Scientist: The target is a transposase IS111A/IS1328/IS1533 N-terminal domain-containing protein from a termite gut metagenome.

Target sequence: MKKIIMGMDVSKQSVDVCVIFGDDILLEKQISNTISCIESFLQSFLKKHSFSVSDVLVCAEYTGKYTYPLCPSCRKVGVDLWLEPLRY

Starting nanobody, numbered sequentially: EVQLVESGGGLVQPGGSLRLSCTTSTSLSSLNALGWYRQAPGKQRELVASILGKNGTFYADSMKGRFTISRDNARNTVFLEMNNLTTEDTAVYYCNAIRESPSDDDDDYWGQGTQVTVSS

Here is the predicted structure of the unmutated complex.
């Protein structure tokens, strides 16, 4: 079971991040929607809180091109990514 | 700025117990994470335990079952109860706090540390 769930609400230029540990919101932050900013956020979070990549699941709705930086960022850092299909 | 002051360290015999305290200069509820780390001579600093968000606790695997992290919000104090201590627990213990900002870089605060020595 994943200890950390990161919900990411992706827009054209930004990502709104909500990090959940158990039943608690640990932090909420807005970052730039680029590979480098998402990578830096993930790496800094893991180091600061002493979690491993296997502890984290990133969740976001698939929104086409705006979600394109998220997959390579998660792959490079090594965290699991779940892209929810949009409901019609 | 958040100030952290540790206390409760000292000399204890193997099998003994200690409780460490860390008093913060701000409300604990304003902090995203609170934790205890330790550093033995010649080793890297390692996580002992943390409180994440309001109630989530996380322990390093090697500490599980012997150490308990807790907090008293009214006194702005975080505790580490250590039981069944061995000489391998000898280290400087550091209190840590993290305050995350929605738009800015988060702040990472450390105390000066309190020495715990386990010796027969």
């Amino acid at each position: 079971m994943k200890k950390i769930i990161m919900g990411m609400d992706v827009s054209k230029q930004s990502v709104d991040v909500c990090v959940i540990f158990g039943d608690d919101i640990l932090l909420e932050k807005q970052i730039s929607n680029t590979i480098s900013c998402i990578e830096s956020f993930l790496q800094s979070f893991l180091k600061k809180h002493s979690f491993s990549v296997s502890d984290v699941l990133v969740c976001a709705e698939y929104t086409g091109k705006y979600t394109y930086p998220l997959c390579p960022s998660c792959r490079k850092v090594g965290v699991d990514l779940w892209l929810e299909p949009l409901r019609y | 700025e958040v100030q952290l002051v540790e206390s409760g360290g000292g000399l204890v015999q193997p099998g003994g117990s200690l409780r460490l305290s860390c008093t913060t200069s701000t409300s604990l509820s304003s902090l995203n994470a609170l934790g205890w780390y330790r550093q033995a001579p010649g080793k890297q600093r390692e996580l002992v335990a943390s409180i994440l968000g309001k109630n989530g606790t996380f322990y390093a695997d090697s500490m599980k079952g012997r150490f308990t992290i807790s907090r008293d919000n009214a006194r702005n104090t975080v505790f580490l109860e250590m039981n069944n201590l061995t000489t391998e627990d000898t280290a400087v213990y550091y209190c840590n706090a993290i305050r995350e900002s929605p738009s800015d870089d988060d702040d990472d605060y450390w105390g000066q540390g309190t020495q715990v020595t386990v010796s027969s």

Colleague: All structures and binding effects here are computed, and only experiments could confirm them.

Scientist: The first trial is L52A, in CDR2. Binder Leu52 rests against target Phe21, Leu26 and Phe51. What happens?

Colleague: It ranks lower, with no reliable pose. Alanine is probably too short to fill that hydrophobic patch.

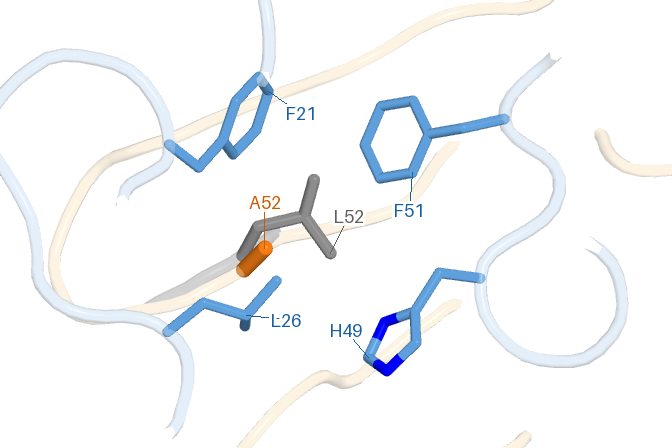
L52A near target Phe21, Leu26, His49 and Phe51, with the old side chain gray, the new orange and target residues blue. These views use one predicted model apiece and draw its polar contacts as dashes; the text counts only contacts that most of the models share.

Scientist: What about S101M, in CDR3? The serine only grazes target Lys29.

Colleague: Predicted binding is greatly reduced, and the binder's placement becomes uncertain. Methionine may be too bulky here, though no dependable contacts show that.

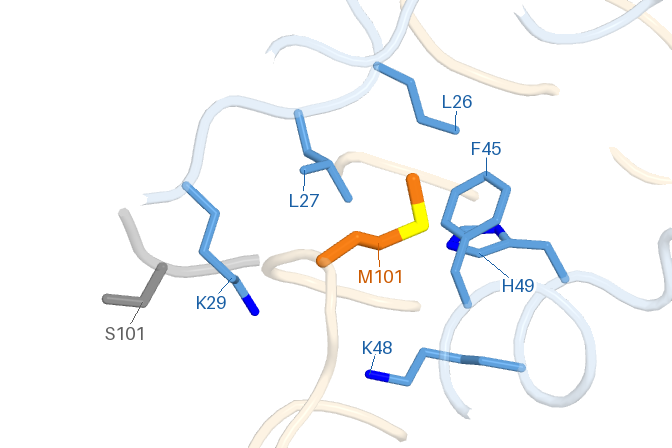
S101M overlaid on the parent's pose, near target Leu27, Lys29 and Phe45.

Scientist: Next come P102Y and S103R together. Binder Pro102 brushes target Lys29, and Ser103 has no lasting contact.

Colleague: The modelled interface improves, making this the parent sequence. Tyr102 hydrogen-bonds to target Asp16, lies along Glu28, Lys29 and Gln30, and pairs backbones with Gln30, which Arg103 just reaches. Unlike proline, tyrosine has a backbone NH to offer a strand, but this trial cannot separate the mutations' effects.

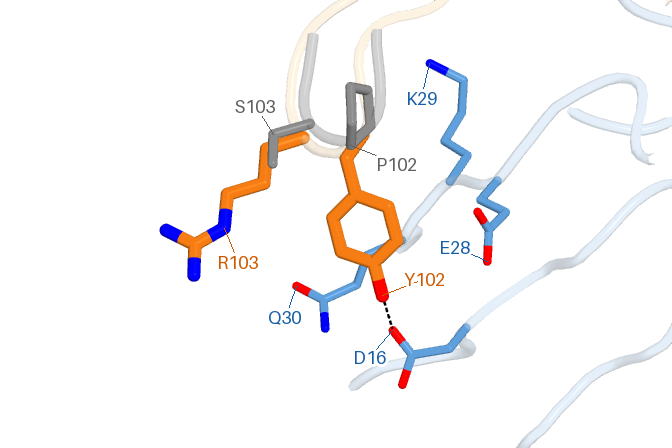
P102Y and S103R beside target Asp16, Glu28, Lys29 and Gln30.

Scientist: And E100N? Binder Glu100 contacts target Leu27 and forms a salt bridge with Lys29.

Colleague: Computed binding goes down. Asn100 still meets Leu27, but the salt bridge disappears, as do backbone bonds from binder Asn55, Gly56 and Ser101. Despite new contacts elsewhere, asparagine seems to surrender the charge without offering a substitute.

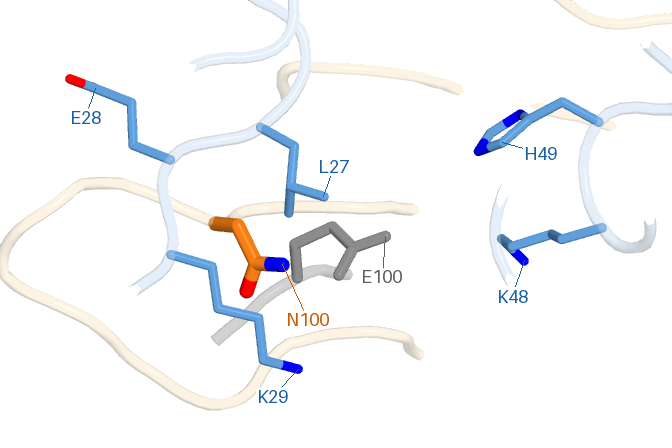
E100N near target Leu27, Glu28 and Lys29.

Scientist: In CDR2, binder Phe58 sits against target Lys3, Phe21 and Phe51. How does F58M fare?

Colleague: Predicted binding is essentially unchanged, so the parent stays. Met58 keeps only Phe51, while binder Ile98 picks up target His49. The ring appears dispensable.

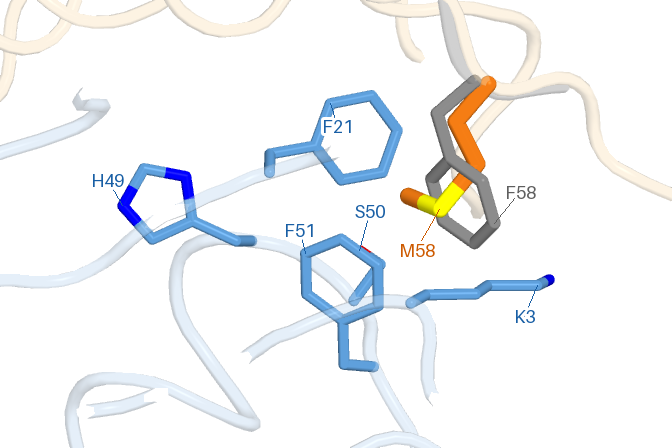
F58M beside target Lys3, Phe21 and Phe51.

Scientist: What does G53I do? That CDR2 glycine lightly touches target Ile25 and Leu26.

Colleague: It ranks far lower and yields no trustworthy pose. A branched side chain might crowd the target strand or distort the loop.

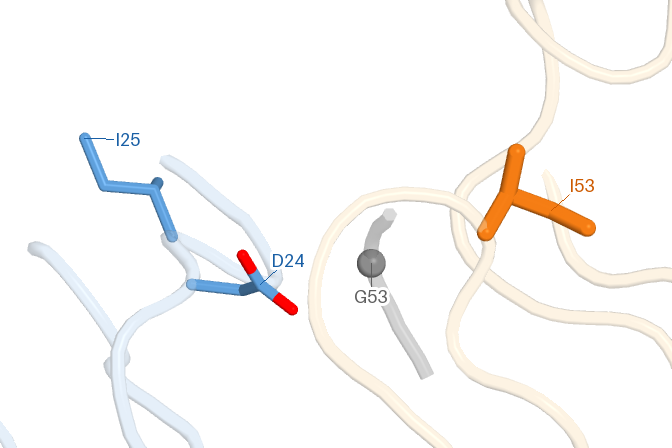
G53I overlaid on the parent's pose, near target Asp24 and Ile25.

Scientist: How about L52I, where the leucine meets target Phe21, Leu26 and Phe51?

Colleague: That underperforms in silico. Ile52 touches the same residues, and binder Glu100 gains a hydrogen bond to target His49, so the contacts don't explain it. Perhaps branching nearer the backbone fits less comfortably.

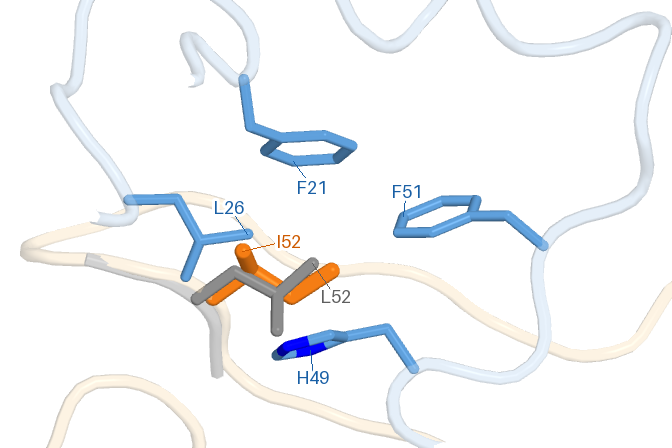
L52I among target Phe21, Leu26, His49 and Phe51.

Scientist: Then Y102W. The tyrosine bonds to target Asp16 and follows the strand from Glu28 to Gln30.

Colleague: The modelled interface deteriorates. The pose shifts, putting Trp102 against target Leu27, Lys29 and Phe41. The Asp16 and Gln30 bonds vanish, along with binder Glu100's salt bridge. The larger ring apparently cannot take tyrosine's place.

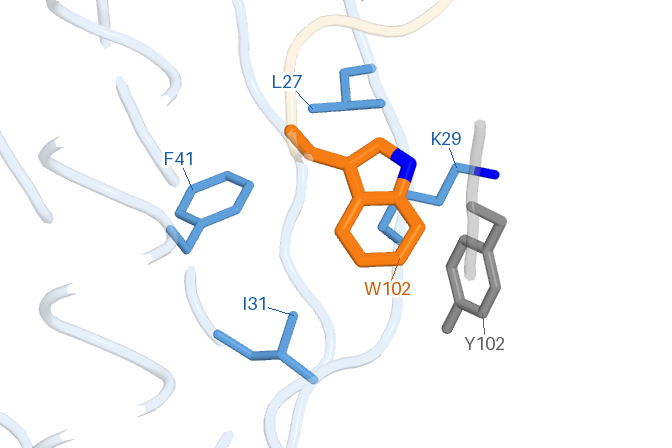
Y102W near target Leu27, Lys29, Ile31 and Phe41, with the old binder overlaid on the new pose.

Scientist: What of N55S, in CDR2? The asparagine's backbone hydrogen-bonds to target Asp24.

Colleague: It ranks about level with the parent, which is retained. Ser55 keeps that bond and adds a side-chain bond to Asp24. Such a bond may gain little over bonding to water.

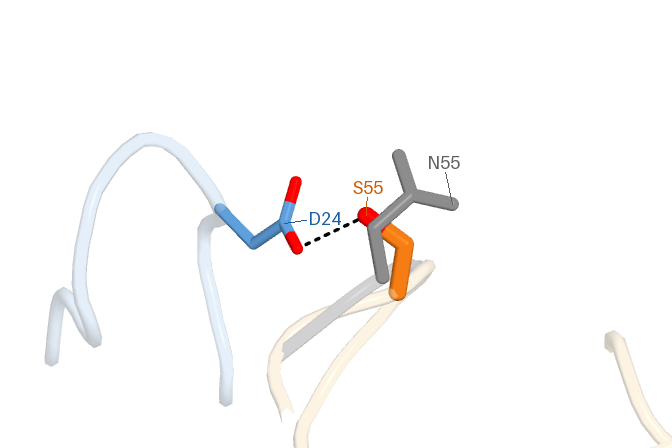
N55S beside target Asp24.

Scientist: And F58N, replacing the ring that lies on target Lys3, Phe21 and Phe51?

Colleague: Computed binding goes up, and this becomes the parent sequence. Asn58 touches Phe21 and Phe51 but leaves Lys3. A smaller, polar residue may suit the edge of this patch, although the contacts give no clear reason.

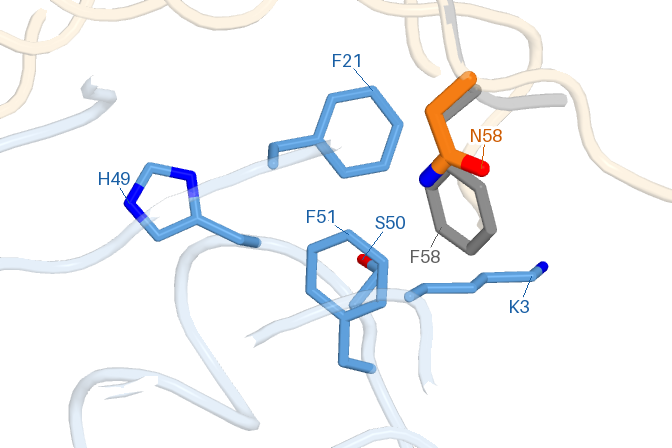
F58N near target Lys3, Phe21 and Phe51.

Scientist: What happens with Y102I, given the tyrosine's hold on target Asp16 and Glu28 through Gln30?

Colleague: Predicted binding is reduced. Ile102 preserves only the backbone pairing with Gln30. That suggests tyrosine's side chain contributes too, through its flat ring and hydroxyl.

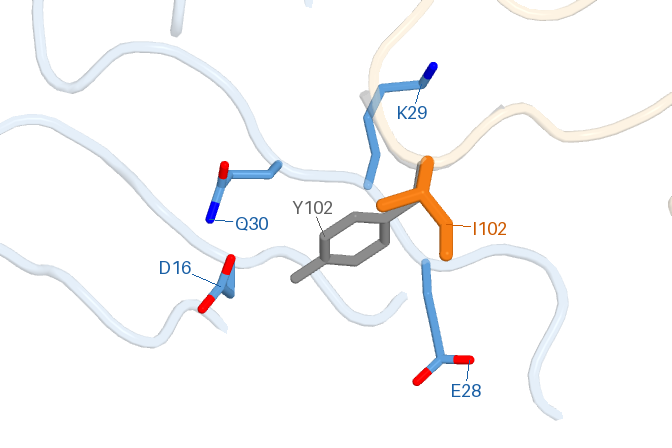
Y102I beside target Asp16, Glu28, Lys29 and Gln30.

Scientist: Now G56T with R103S. Binder Gly56 makes a backbone bond to target Asp24, and Arg103 now hydrogen-bonds to Gln30.

Colleague: The pair underperforms badly in silico. Thr56 keeps the backbone bond, adds a side-chain bond to Asp24 and touches target Phe21. However, Ser103 hardly reaches Gln30, and binder Asn32 loses its bond to target Leu26's backbone. Either mutation could be responsible.

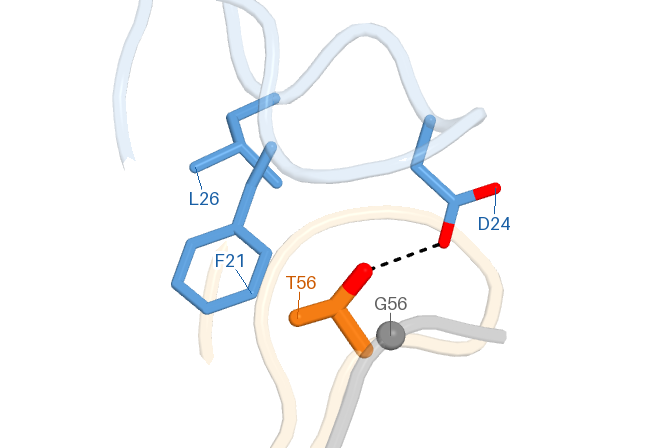
G56T near target Phe21, Asp24 and Leu26.

Scientist: What about L52A with Y102F? The leucine covers target Phe21, Leu26 and Phe51, while the tyrosine engages Asp16 and Glu28 through Gln30.

Colleague: This variant ranks lower. Ala52 loses Phe51. Phe102 keeps the strand contacts but has no hydroxyl for Asp16. Both losses plausibly matter, but their shares are unknown.

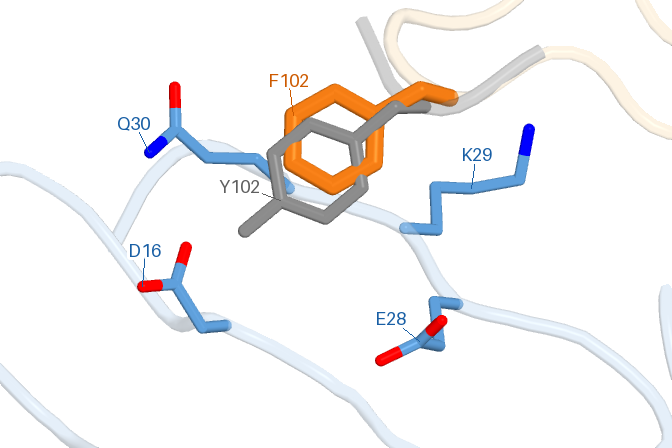
Y102F beside target Asp16, Glu28, Lys29 and Gln30.

Scientist: And G56Y alone, at the glycine whose backbone bonds to target Asp24?

Colleague: Computed binding goes down sharply. Tyr56 reaches target Phe21 and Phe51 but loses Asp24. Binder Leu52 comes off Phe21, Asn58 comes off Phe51, and Asn32's bond breaks, as in the threonine variant. A side chain here seems to displace useful neighbors.

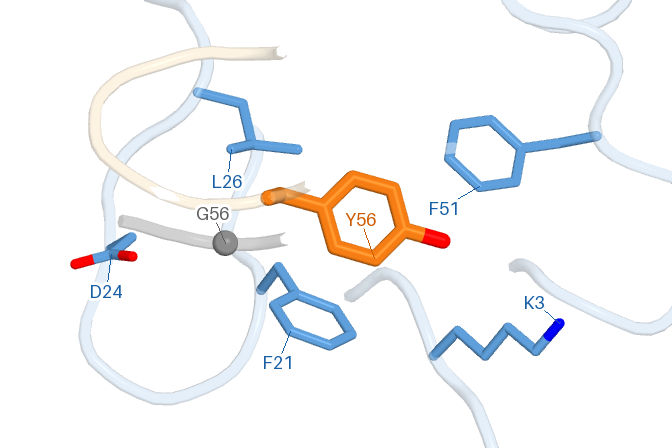
G56Y near target Phe21, Asp24, Leu26 and Phe51.

Scientist: In CDR1, binder Asn32 hydrogen-bonds to target Leu26's backbone. What does N32D do?

Colleague: The modelled interface deteriorates severely. Asp32 only skims Leu26, and binder Tyr102 loses its bonds to target Asp16 and Gln30. Asparagine's amide can donate a hydrogen bond to a backbone carbonyl and aspartate cannot, which probably matters here.

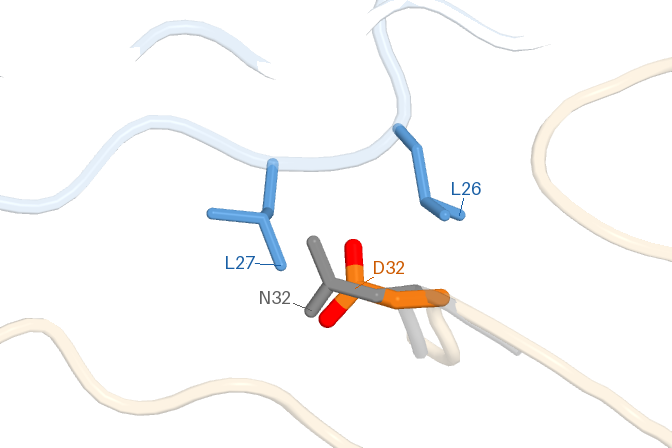
N32D beside target Leu26 and Leu27.

Scientist: How does E100Y fare? The glutamate touches target Leu27 and pairs with Lys29.

Colleague: It outperforms the parent by a wide margin in silico and replaces it. Tyr100 covers target Leu26 and Leu27 and hydrogen-bonds to His49, which binder Leu52 and Asn58 now also engage. Glutamate's salt bridge goes, as does binder Asp106's with target Lys48. Unlike asparagine, tyrosine seems to more than compensate by covering hydrophobic surface and reaching a polar partner.

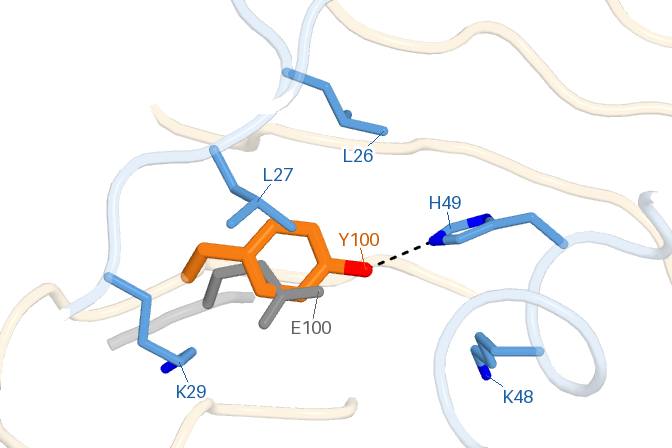
E100Y among target Leu26, Leu27, Lys29, Lys48 and His49.

Scientist: And A33P, in CDR1? The alanine makes faint contact with target Leu26 and His49.

Colleague: Predicted binding is much reduced. Pro33 presses more closely on both, while binder Leu52 loses His49. The contacts alone don't account for so large a drop, but proline may strain the backbone beside binder Asn32.

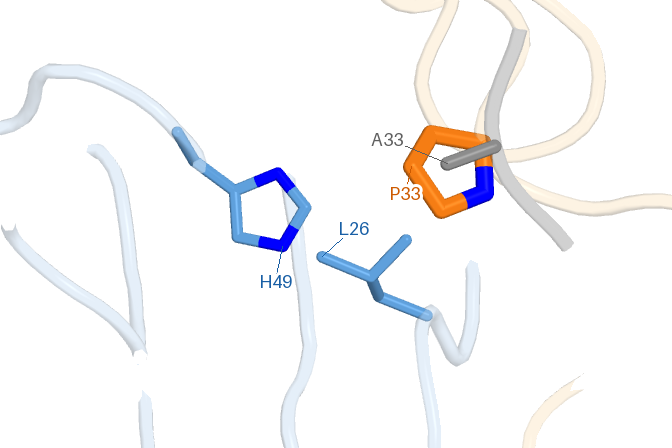
A33P beside target Leu26 and His49.

Scientist: Which design ranks highest overall?

Colleague: The one carrying F58N, E100Y, P102Y and S103R. It ranks far higher than the start, with a confidently predicted interface.

Its sequence: EVQLVESGGGLVQPGGSLRLSCTTSTSLSSLNALGWYRQAPGKQRELVASILGKNGTNYADSMKGRFTISRDNARNTVFLEMNNLTTEDTAVYYCNAIRYSYRDDDDDYWGQGTQVTVSS

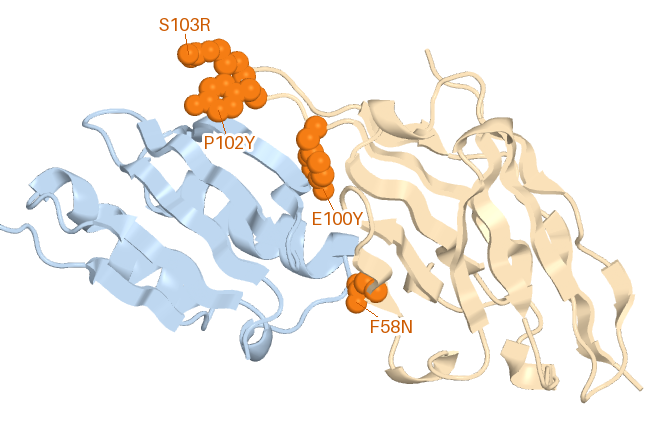
The final complex, with the target pale blue, the binder pale orange and side chains differing from the start as orange spheres.

Scientist: So what does this target want from a binder?

Colleague: The predictions favor hydrophobic packing combined with hydrogen bonds along the target's strands. Binder Leu52 suits the patch formed by target Phe21, Leu26 and Phe51, with a small polar Asn58 alongside. Binder Asn32 supplies an amide for target Leu26's backbone, and the CDR2 backbone holds target Asp24.

In CDR3, they favor tyrosine at 100, spanning target Leu26, Leu27 and His49, and at 102, linking target Asp16 with the strand through Gln30. Binder Arg103 also bonds to Gln30, and Asp106 and Asp108 pair with target Lys29 and Lys48, though their individual worth is untested.

They disfavor bulk at binder positions 53, 56 and 101, aspartate at 32, proline at 33, asparagine at 100, and even similar replacements for Leu52 or Tyr102. Added contacts tend not to help when they displace existing ones.